# Fitting a minibinder to a Brevibacillus GAF domain-containing protein

The surface covered by this 64-residue minibinder centred on a strand and loop of the target, a GAF domain-containing protein from Brevibacillus. Neighbouring helices added two arginines, two glutamines and a small valine-glycine patch.

Target sequence: MGQRELLSSIISNTVEIMEADKGVIVLLDADRGCASFGISRQGLDQLLQGIEDGPFVRIKETGLPFVVNRESTVGERGFHPARSRTYELYLPVLDSHREVVACIILARIDRRFSEHEQHILIGMAKQVSLALDKLAMFEETKRQRQITQEMLDSVQGAYSCFLSTAERSR

Starting binder: ESYKSANSEKNAIEIFFEDGKYYYVMFEDDKKIEEKVFSDFESALKYAKKKSKKTGKKIFIYFD

The two are predicted to dock like this:
């Protein structure tokens, strides 16, 4: 299972469980692996361009979730003129060293995130952290198996050479 | 009708609304290979359905 598939599964399930309208998960590493639900590639690119100066600075510095209350876009309102507010919840994913390694963003149109729901999300973020750790460990184990096989091939070659040398000396 | 997905497929058609206009974008192997702008949603969708039938690509509609 690759990273893109894992991130996609995580955000899809989180959005479904929380009944959010949109969601994004983004890794806060140099490669910025990400997945989204309910947002176009154009919209996702715009969000990622803005992350360094605003909410992601706050999420990285505090390691705590928070909600942004903003005016809904024309697209978000669609044919519902009474829709006016969008609530964006920013959820940090912390590793075992309490470093923020990913951020989950959930958006709801005209519906707040309750305190109870935020507690559920904190628990889900811990499960996400474990899943990301498991993927990283799987990829590391796969790499170590290949290195070990290369070492075994080298040792077998050296041993064969040694045996040939010892037989000639006899 | 809105159509939501957990991730964008490498080969897909997207329709989205931006700055008062409806955009149609076709992606192949995560690359934008066609883009058109329409003044109304039905025109964008009609074009997207034609291209979807021709290419087999799924249509994803977003209201960003």
């Amino acid at each position: 299972m690759g990273q893109r598939e894992l991130l996609s599964s995580i955000i899809s399930n989180t959005v479904e469980i929380m009944e959010a309208d949109k969601g994004v998960i983004v890794l806060l590493d140099a490669d910025r692996g990400c997945a989204s639900f309910g947002i176009s590639r154009q919209g996702l690119d715009q969000l990622l361009q803005g992350i360094e100066d605003g909410p992601f600075v706050r999420i990285k510095e505090t390691g705590l979730p928070f909600v942004v209350n903003r005016e809904s876009t024309v697209g978000e309102r669609g044919f519902h003129p009474a829709r006016s507010r969008t609530y964006e919840l920013y959820l940090p994913v912390l590793d075992s060293h309490r470093e923020v390694v990913a951020c989950i963003i959930l958006a709801r149109i005209d519906r707040r995130f309750s305190e109870h729901e935020q507690h559920i999300l904190i628990g889900m973020a811990k499960q996400v952290s474990l899943a990301l750790d498991k993927l990283a460990m799987f990829e590391e184990t796969k790499r170590q198996r290949q290195i070990t096989q290369e070492m075994l091939d080298s040792v077998q070659g050296a041993y064969s050479c040694f045996l040939s040398t010892a037989e000639r000396s006899r | 009708e809105s159509y939501k997905s957990a991730n964008s497929e490498k080969n897909a058609i997207e329709i989205f609304f931006e700055d008062g206009k409806y955009y149609y974008v076709m992606f192949e192997d995560d690359k934008k290979i066609e883009e058109k702008v329409f003044s109304d949603f039905e025109s964008a969708l009609k074009y997207a359905k034609k291209k979807s039938k021709k290419t087999g690509k799924k249509i994803f509609i977003y209201f960003d």

All structures and binding effects described here were computed, not measured. A script chose the changes, applying each set to the running best.

## 1. S5G/A6G/E18F

Binder loop residues S5 and A6 grazed target S36 and F37, while E18, on the first strand, hydrogen-bonded to target Q46. For predicted binding, S5G/A6G/E18F was beneficial, and it became the running best. F18 lay against target Q42 and Q46, and binder E14 gained contact with target S40. The ring may have suited the flat glutamine amides, or the glycines may have eased the loop.

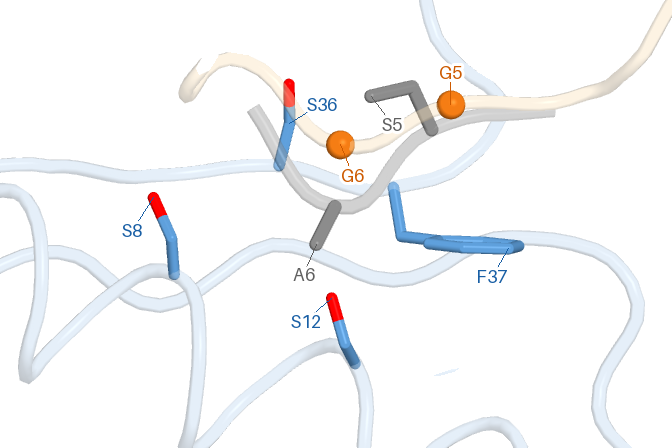
A6G and S5G near target S36 and F37, with old side chains gray, new ones orange and target residues blue. Only one of the repeated predictions is pictured each time, with dashes for its possible hydrogen bonds; the discussion ignores those that don't recur across predictions.

## 2. G6Q/F27E

G6 brushed target S36 and F37, and F27, on the second strand, rested on target R41. G6Q/F27E was predicted to weaken binding greatly and was dropped. No reliable pose emerged, so crowding at position 6 and loss of the ring were only possible explanations.

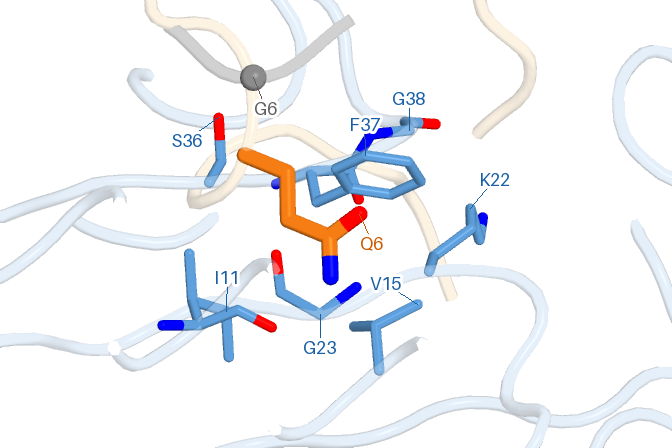
G6Q overlaid on the earlier pose, near target S36, F37 and G38.

## 3. N7H/E42M

Loop residue N7 made backbone hydrogen bonds to target R4 and S36; E42, in the binder's helix, had no lasting contact. N7H/E42M was modelled as a much weaker binder and was discarded. It could not be placed convincingly. Histidine at the interface was the likelier culprit, though it was not tested alone.

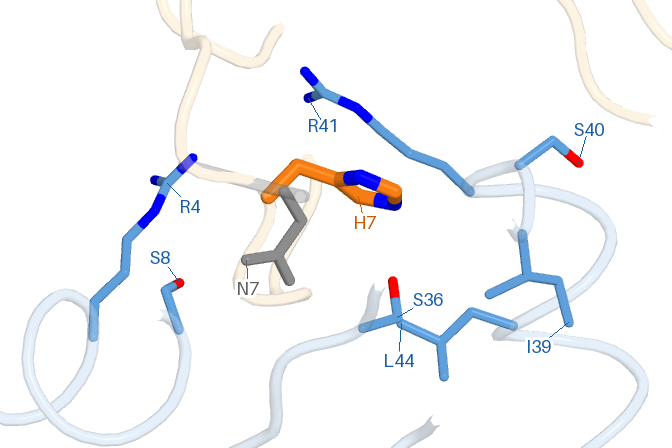
N7H near target R4, S36 and R41.

## 4. K4L/F16L

Binder K4, in the loop, leaned on target F37, and F16, on the first strand, covered target S40 and Q42. K4L/F16L sharply weakened predicted binding and was not kept. The binding mode was uncertain, but leucine may have been a poor substitute for the broad ring.

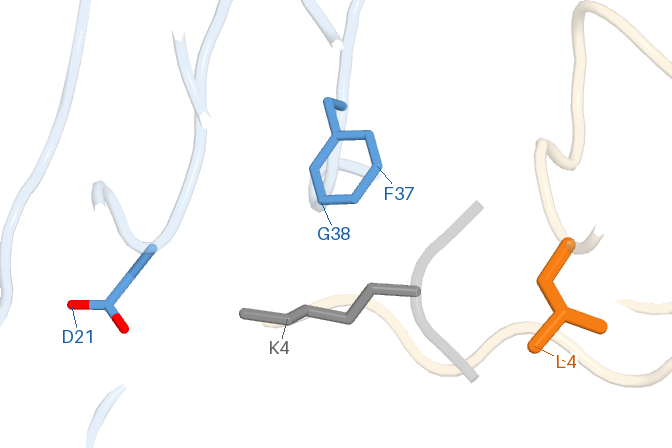
K4L overlaid on the earlier pose, near target D21, F37 and G38.

## 5. N7R/E14H

N7 held target R4 and S36 through its backbone. E14, on the first strand, formed a salt bridge with target R41 and hydrogen-bonded to its backbone. Computationally, N7R/E14H was highly detrimental, giving no dependable pose, and was rejected. Adding positive charge while removing an acid plausibly clashed with the target's arginines.

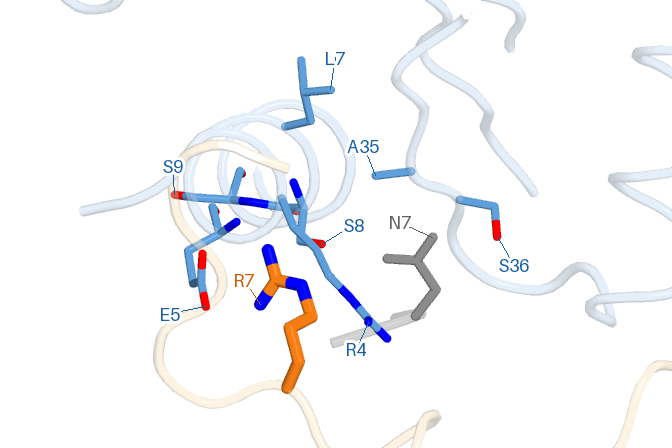
N7R overlaid on the earlier pose, near target R4, S8 and S36.

## 6. S8N/F27Y

Binder S8, in the loop, only skimmed target R4 and S8, while F27 lay on target R41. S8N/F27Y was predicted to strengthen binding and was carried forward. N8 made a backbone hydrogen bond to target R4 and nestled against target S8, although N7 lost its bond to target S36. Y27 preserved the arginine packing, so the new contacts pointed towards N8 without isolating it.

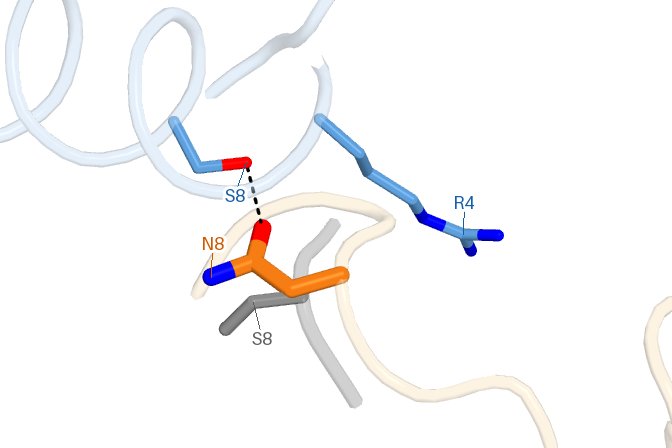
Binder S8N beside target R4 and S8.

## 7. K4M/F16T/Y27Q

K4 now just reached target F37 and G38, F16 covered target S40 and Q42, and Y27 met target R41. K4M/F16T/Y27Q was a far weaker binder in the prediction and was set aside. There was no trustworthy complex to inspect, but removing two rings probably cost considerable packing.

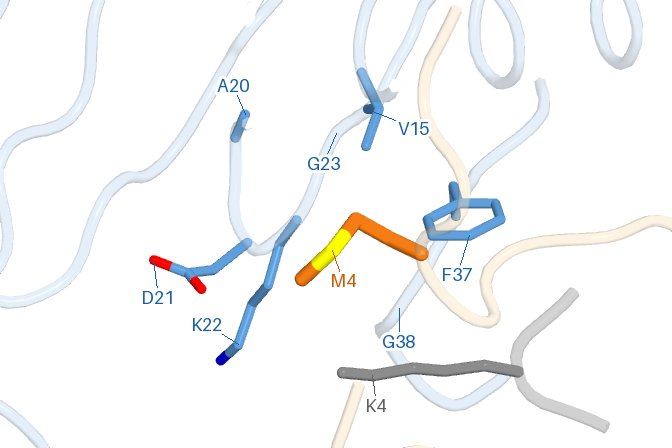
K4M overlaid on the earlier pose, near target K22, F37 and G38.

## 8. N7M/E14Y

N7 contacted both target arginines, and E14 was paired with target R41. N7M/E14Y severely weakened computed binding, and the running best stood. The pose was unresolved; losing the carboxylate, as in trial 5, was a reasonable suspect.

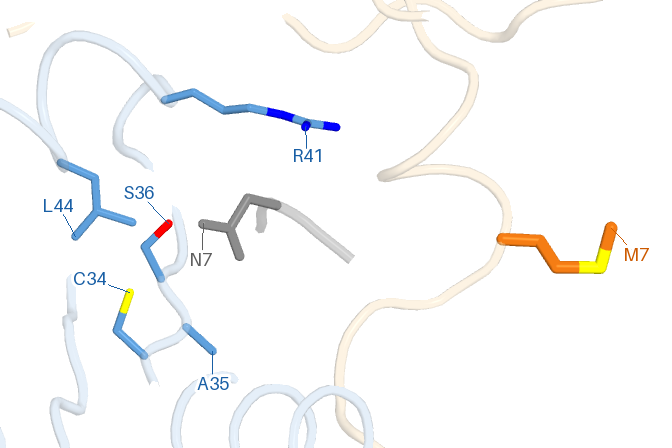
N7M overlaid on the earlier pose, near target S36, R41 and L44.

## 9. G5A/N7D/F18Y

G5 skimmed target S36 to G38, N7 engaged target R4 and R41, and F18 rested on target Q46. For expected binding, G5A/N7D/F18Y was detrimental and was dropped. Despite its charge, D7 engaged neither arginine, while A5 and Y18 made only glancing contacts. Binder K10 also came against target R4, possibly adding repulsion.

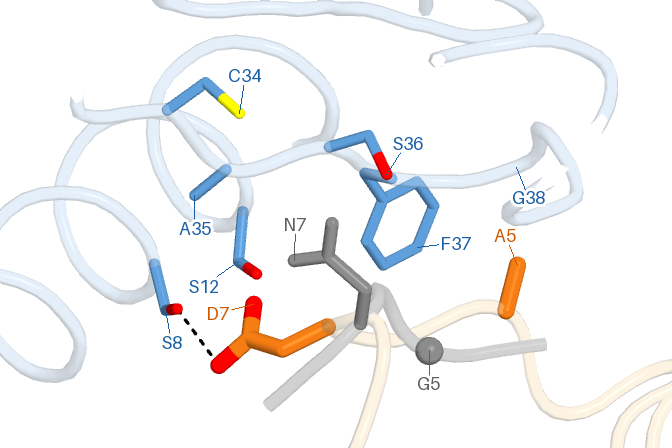
N7D and G5A near target S8, S36 and F37.

## 10. Y27W/E35V

Y27 lay on target R41, and E35, on the third strand, grazed target Q42. Y27W/E35V was predicted to weaken binding and was not retained. W27 still met the arginine, V35 had no steady partner, and binder K32 gained a hydrogen bond to target Q42. However, E14 lost its salt bridge, perhaps because the larger ring disturbed the arginine.

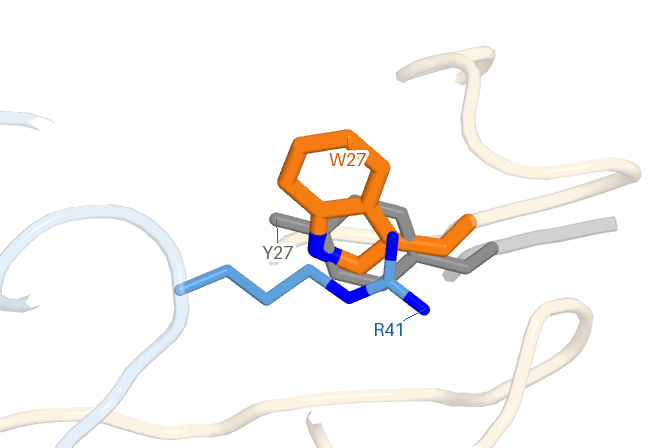
Y27W beside target R41.

## 11. N8Y/Y27E

N8 contacted target R4 and S8, and Y27 covered target R41. N8Y/Y27E was computed to be a much weaker binder, with no settled pose, and was discarded. Glutamate at 27 had now accompanied two large losses, suggesting that a ring served better there than an opposite charge, though both trials included another change.

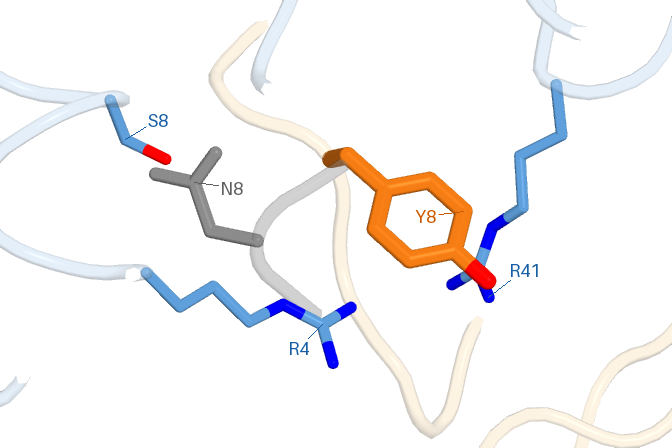
N8Y overlaid on the earlier pose, near target R4, S8 and R41.

## 12. N7Q/E14D/Y62I

N7 and E14 both contacted target R41, while Y62, on the fourth strand, spanned target G38, I39 and S40. N7Q/E14D/Y62I greatly weakened modelled binding and was rejected. Without a credible pose, the effects of a longer amide, a shorter acid and a missing ring could not be separated.

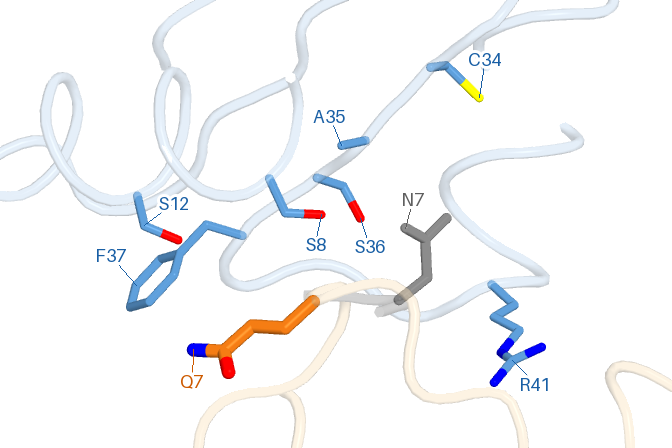
N7Q overlaid on the earlier pose, near target S8, S36 and R41.

## 13. E14D/F16K

E14 gripped target R41, and F16 sat on target S40 and Q42. In the calculations, E14D/F16K was strongly detrimental and was dropped. Its placement was uncertain. Aspartate may have lacked the necessary reach, and lysine replaced a ring with positive charge near an arginine.

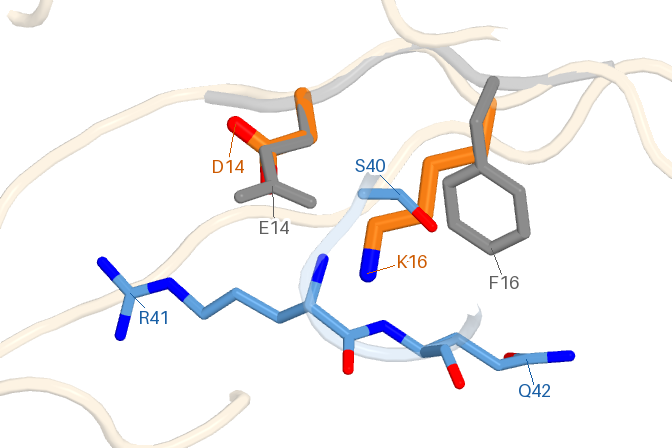
E14D and F16K overlaid on the earlier pose, near target S40, R41 and Q42.

## 14. K10D/D30Y

Both loop residues faced target R4 and R41: K10 brushed them, and D30 formed salt bridges with both. K10D/D30Y was predicted to weaken binding and was not kept. Y30 packed against and hydrogen-bonded to target R4, but binder N7 and N8 lost their bonds to it. D10 scarcely reached target R41, so the relocated acid apparently could not replace the bridges.

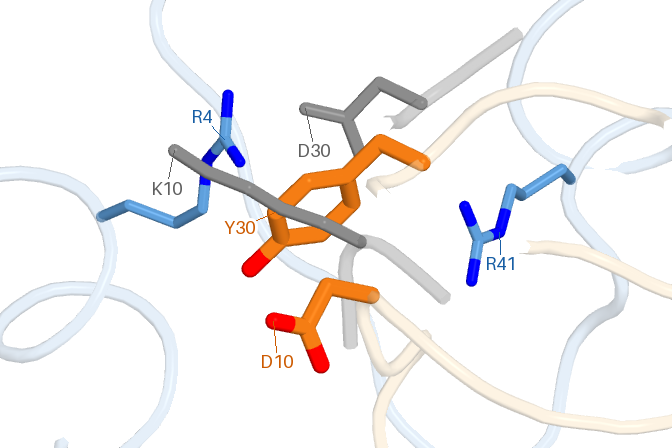
D30Y and K10D beside target R4 and R41.

## 15. N7P/D19N

N7 touched both target arginines; loop residue D19 had no stable contact. N7P/D19N was modelled as an about equally effective binder, and the running best stayed. P7 settled against target F37, while G6 gained a hydrogen bond to target G38, and N8 to target S36 and I39. The loop seemed able to trade contacts, making asparagine at 7 dispensable here.

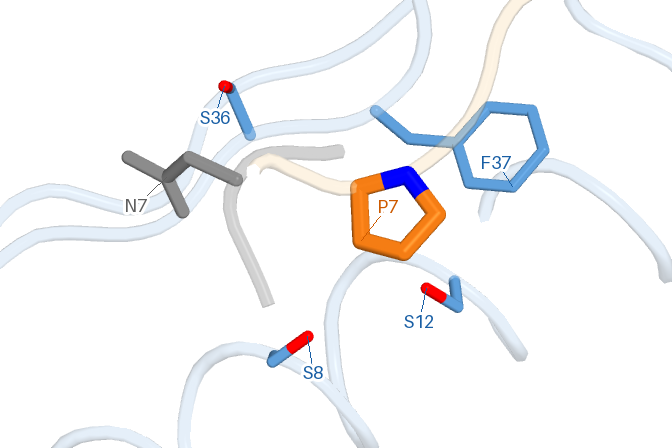
N7P near target S36 and F37, with the old binder overlaid on the new pose.

## 16. K10P/V25A

K10 lightly touched target R4 and R41, and V25, on the second strand, had no persistent contact. K10P/V25A strengthened predicted binding and became the running best. P10 pressed against target R4, while A25 remained unengaged. G6 bonded to the backbone of target G38, and N7 exchanged its arginine contacts for bonds to the backbones of target S8 and S36. Proline may have removed repulsion and stiffened the loop, though alanine could have contributed indirectly.

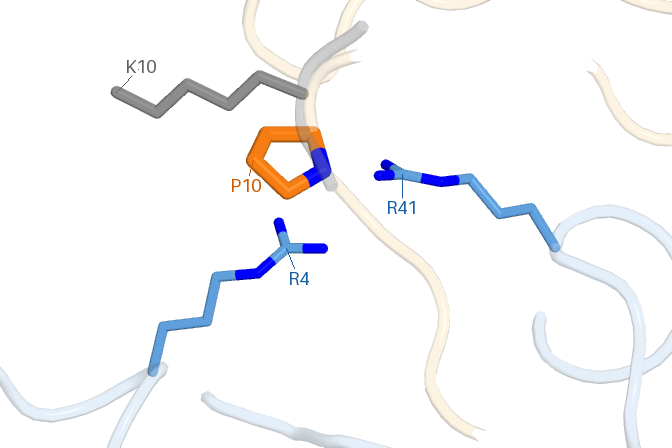
K10P beside target R4 and R41.

## 17. P10T/F17N/D30S

P10 rested on target R4, first-strand F17 covered target V74 and G75, and D30 bridged both target arginines. For predicted binding, P10T/F17N/D30S was highly detrimental and was discarded. The binder shifted, none of the new residues held a contact, and G6 and N7 lost their hydrogen bonds. Too many anchors were probably removed together.

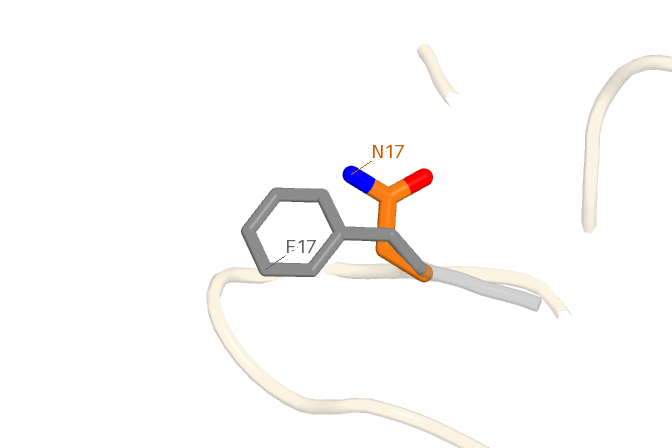
F17N, with the old binder overlaid on the new pose.

## 18. F17Y/Y22W

F17 lay on target V74 and G75, while binder Y22, on the second strand, had no steady contact. F17Y/Y22W was predicted to strengthen binding and was kept. Y17 additionally reached target G78, W22 met target F79, and D30 gained a backbone hydrogen bond to target R41. The larger aromatics probably covered this patch more fully, although F18 lost contact with target Q42 and G43.

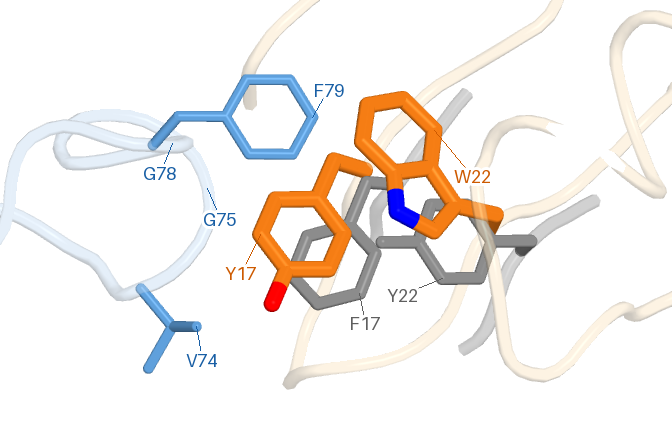
F17Y and Y22W near target V74, G75, G78 and F79.

## The final design and the target's preferences

The best design came from trial 18 and carried S5G/A6G/S8N/K10P/F17Y/E18F/Y22W/V25A/F27Y. It was predicted to bind far better than the start, with a confidently modelled interface.

Final binder: ESYKGGNNEPNAIEIFYFDGKWYYAMYEDDKKIEEKVFSDFESALKYAKKKSKKTGKKIFIYFD

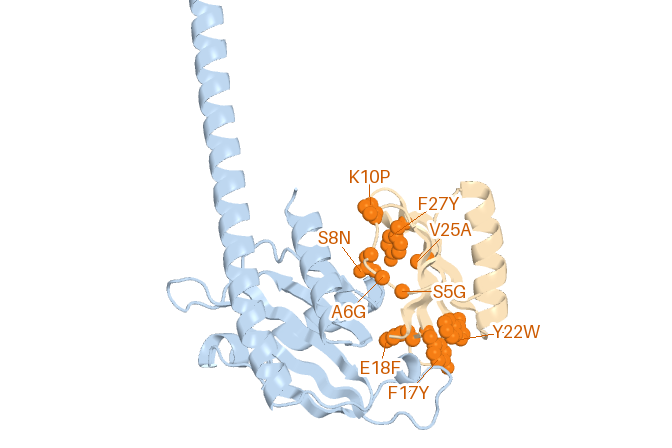
The final complex, with the target pale blue, the binder pale orange and side chains differing from the start as orange spheres.

Around target R4 and R41, the predictions favoured binder acids E14 and D30 alongside a phenylalanine or tyrosine at 27. In the final model D30 supplied the salt bridges, while E14 packed against target R41 and bonded to its backbone. The favoured loop had glycines at 5 and 6, asparagine or proline at 7, asparagine at 8 and proline at 10.

Elsewhere they favoured aromatic rings: F16, F18 and Y62 along target G38 to Q46, and Y17 and W22, with the unchanged F63, over target V74 to F79. Because changes always came in groups, these individual preferences remain inferences. The predictions argued against removing or shortening the two acids, replacing interface rings with non-aromatic side chains, and adding positive charge near the target's arginines.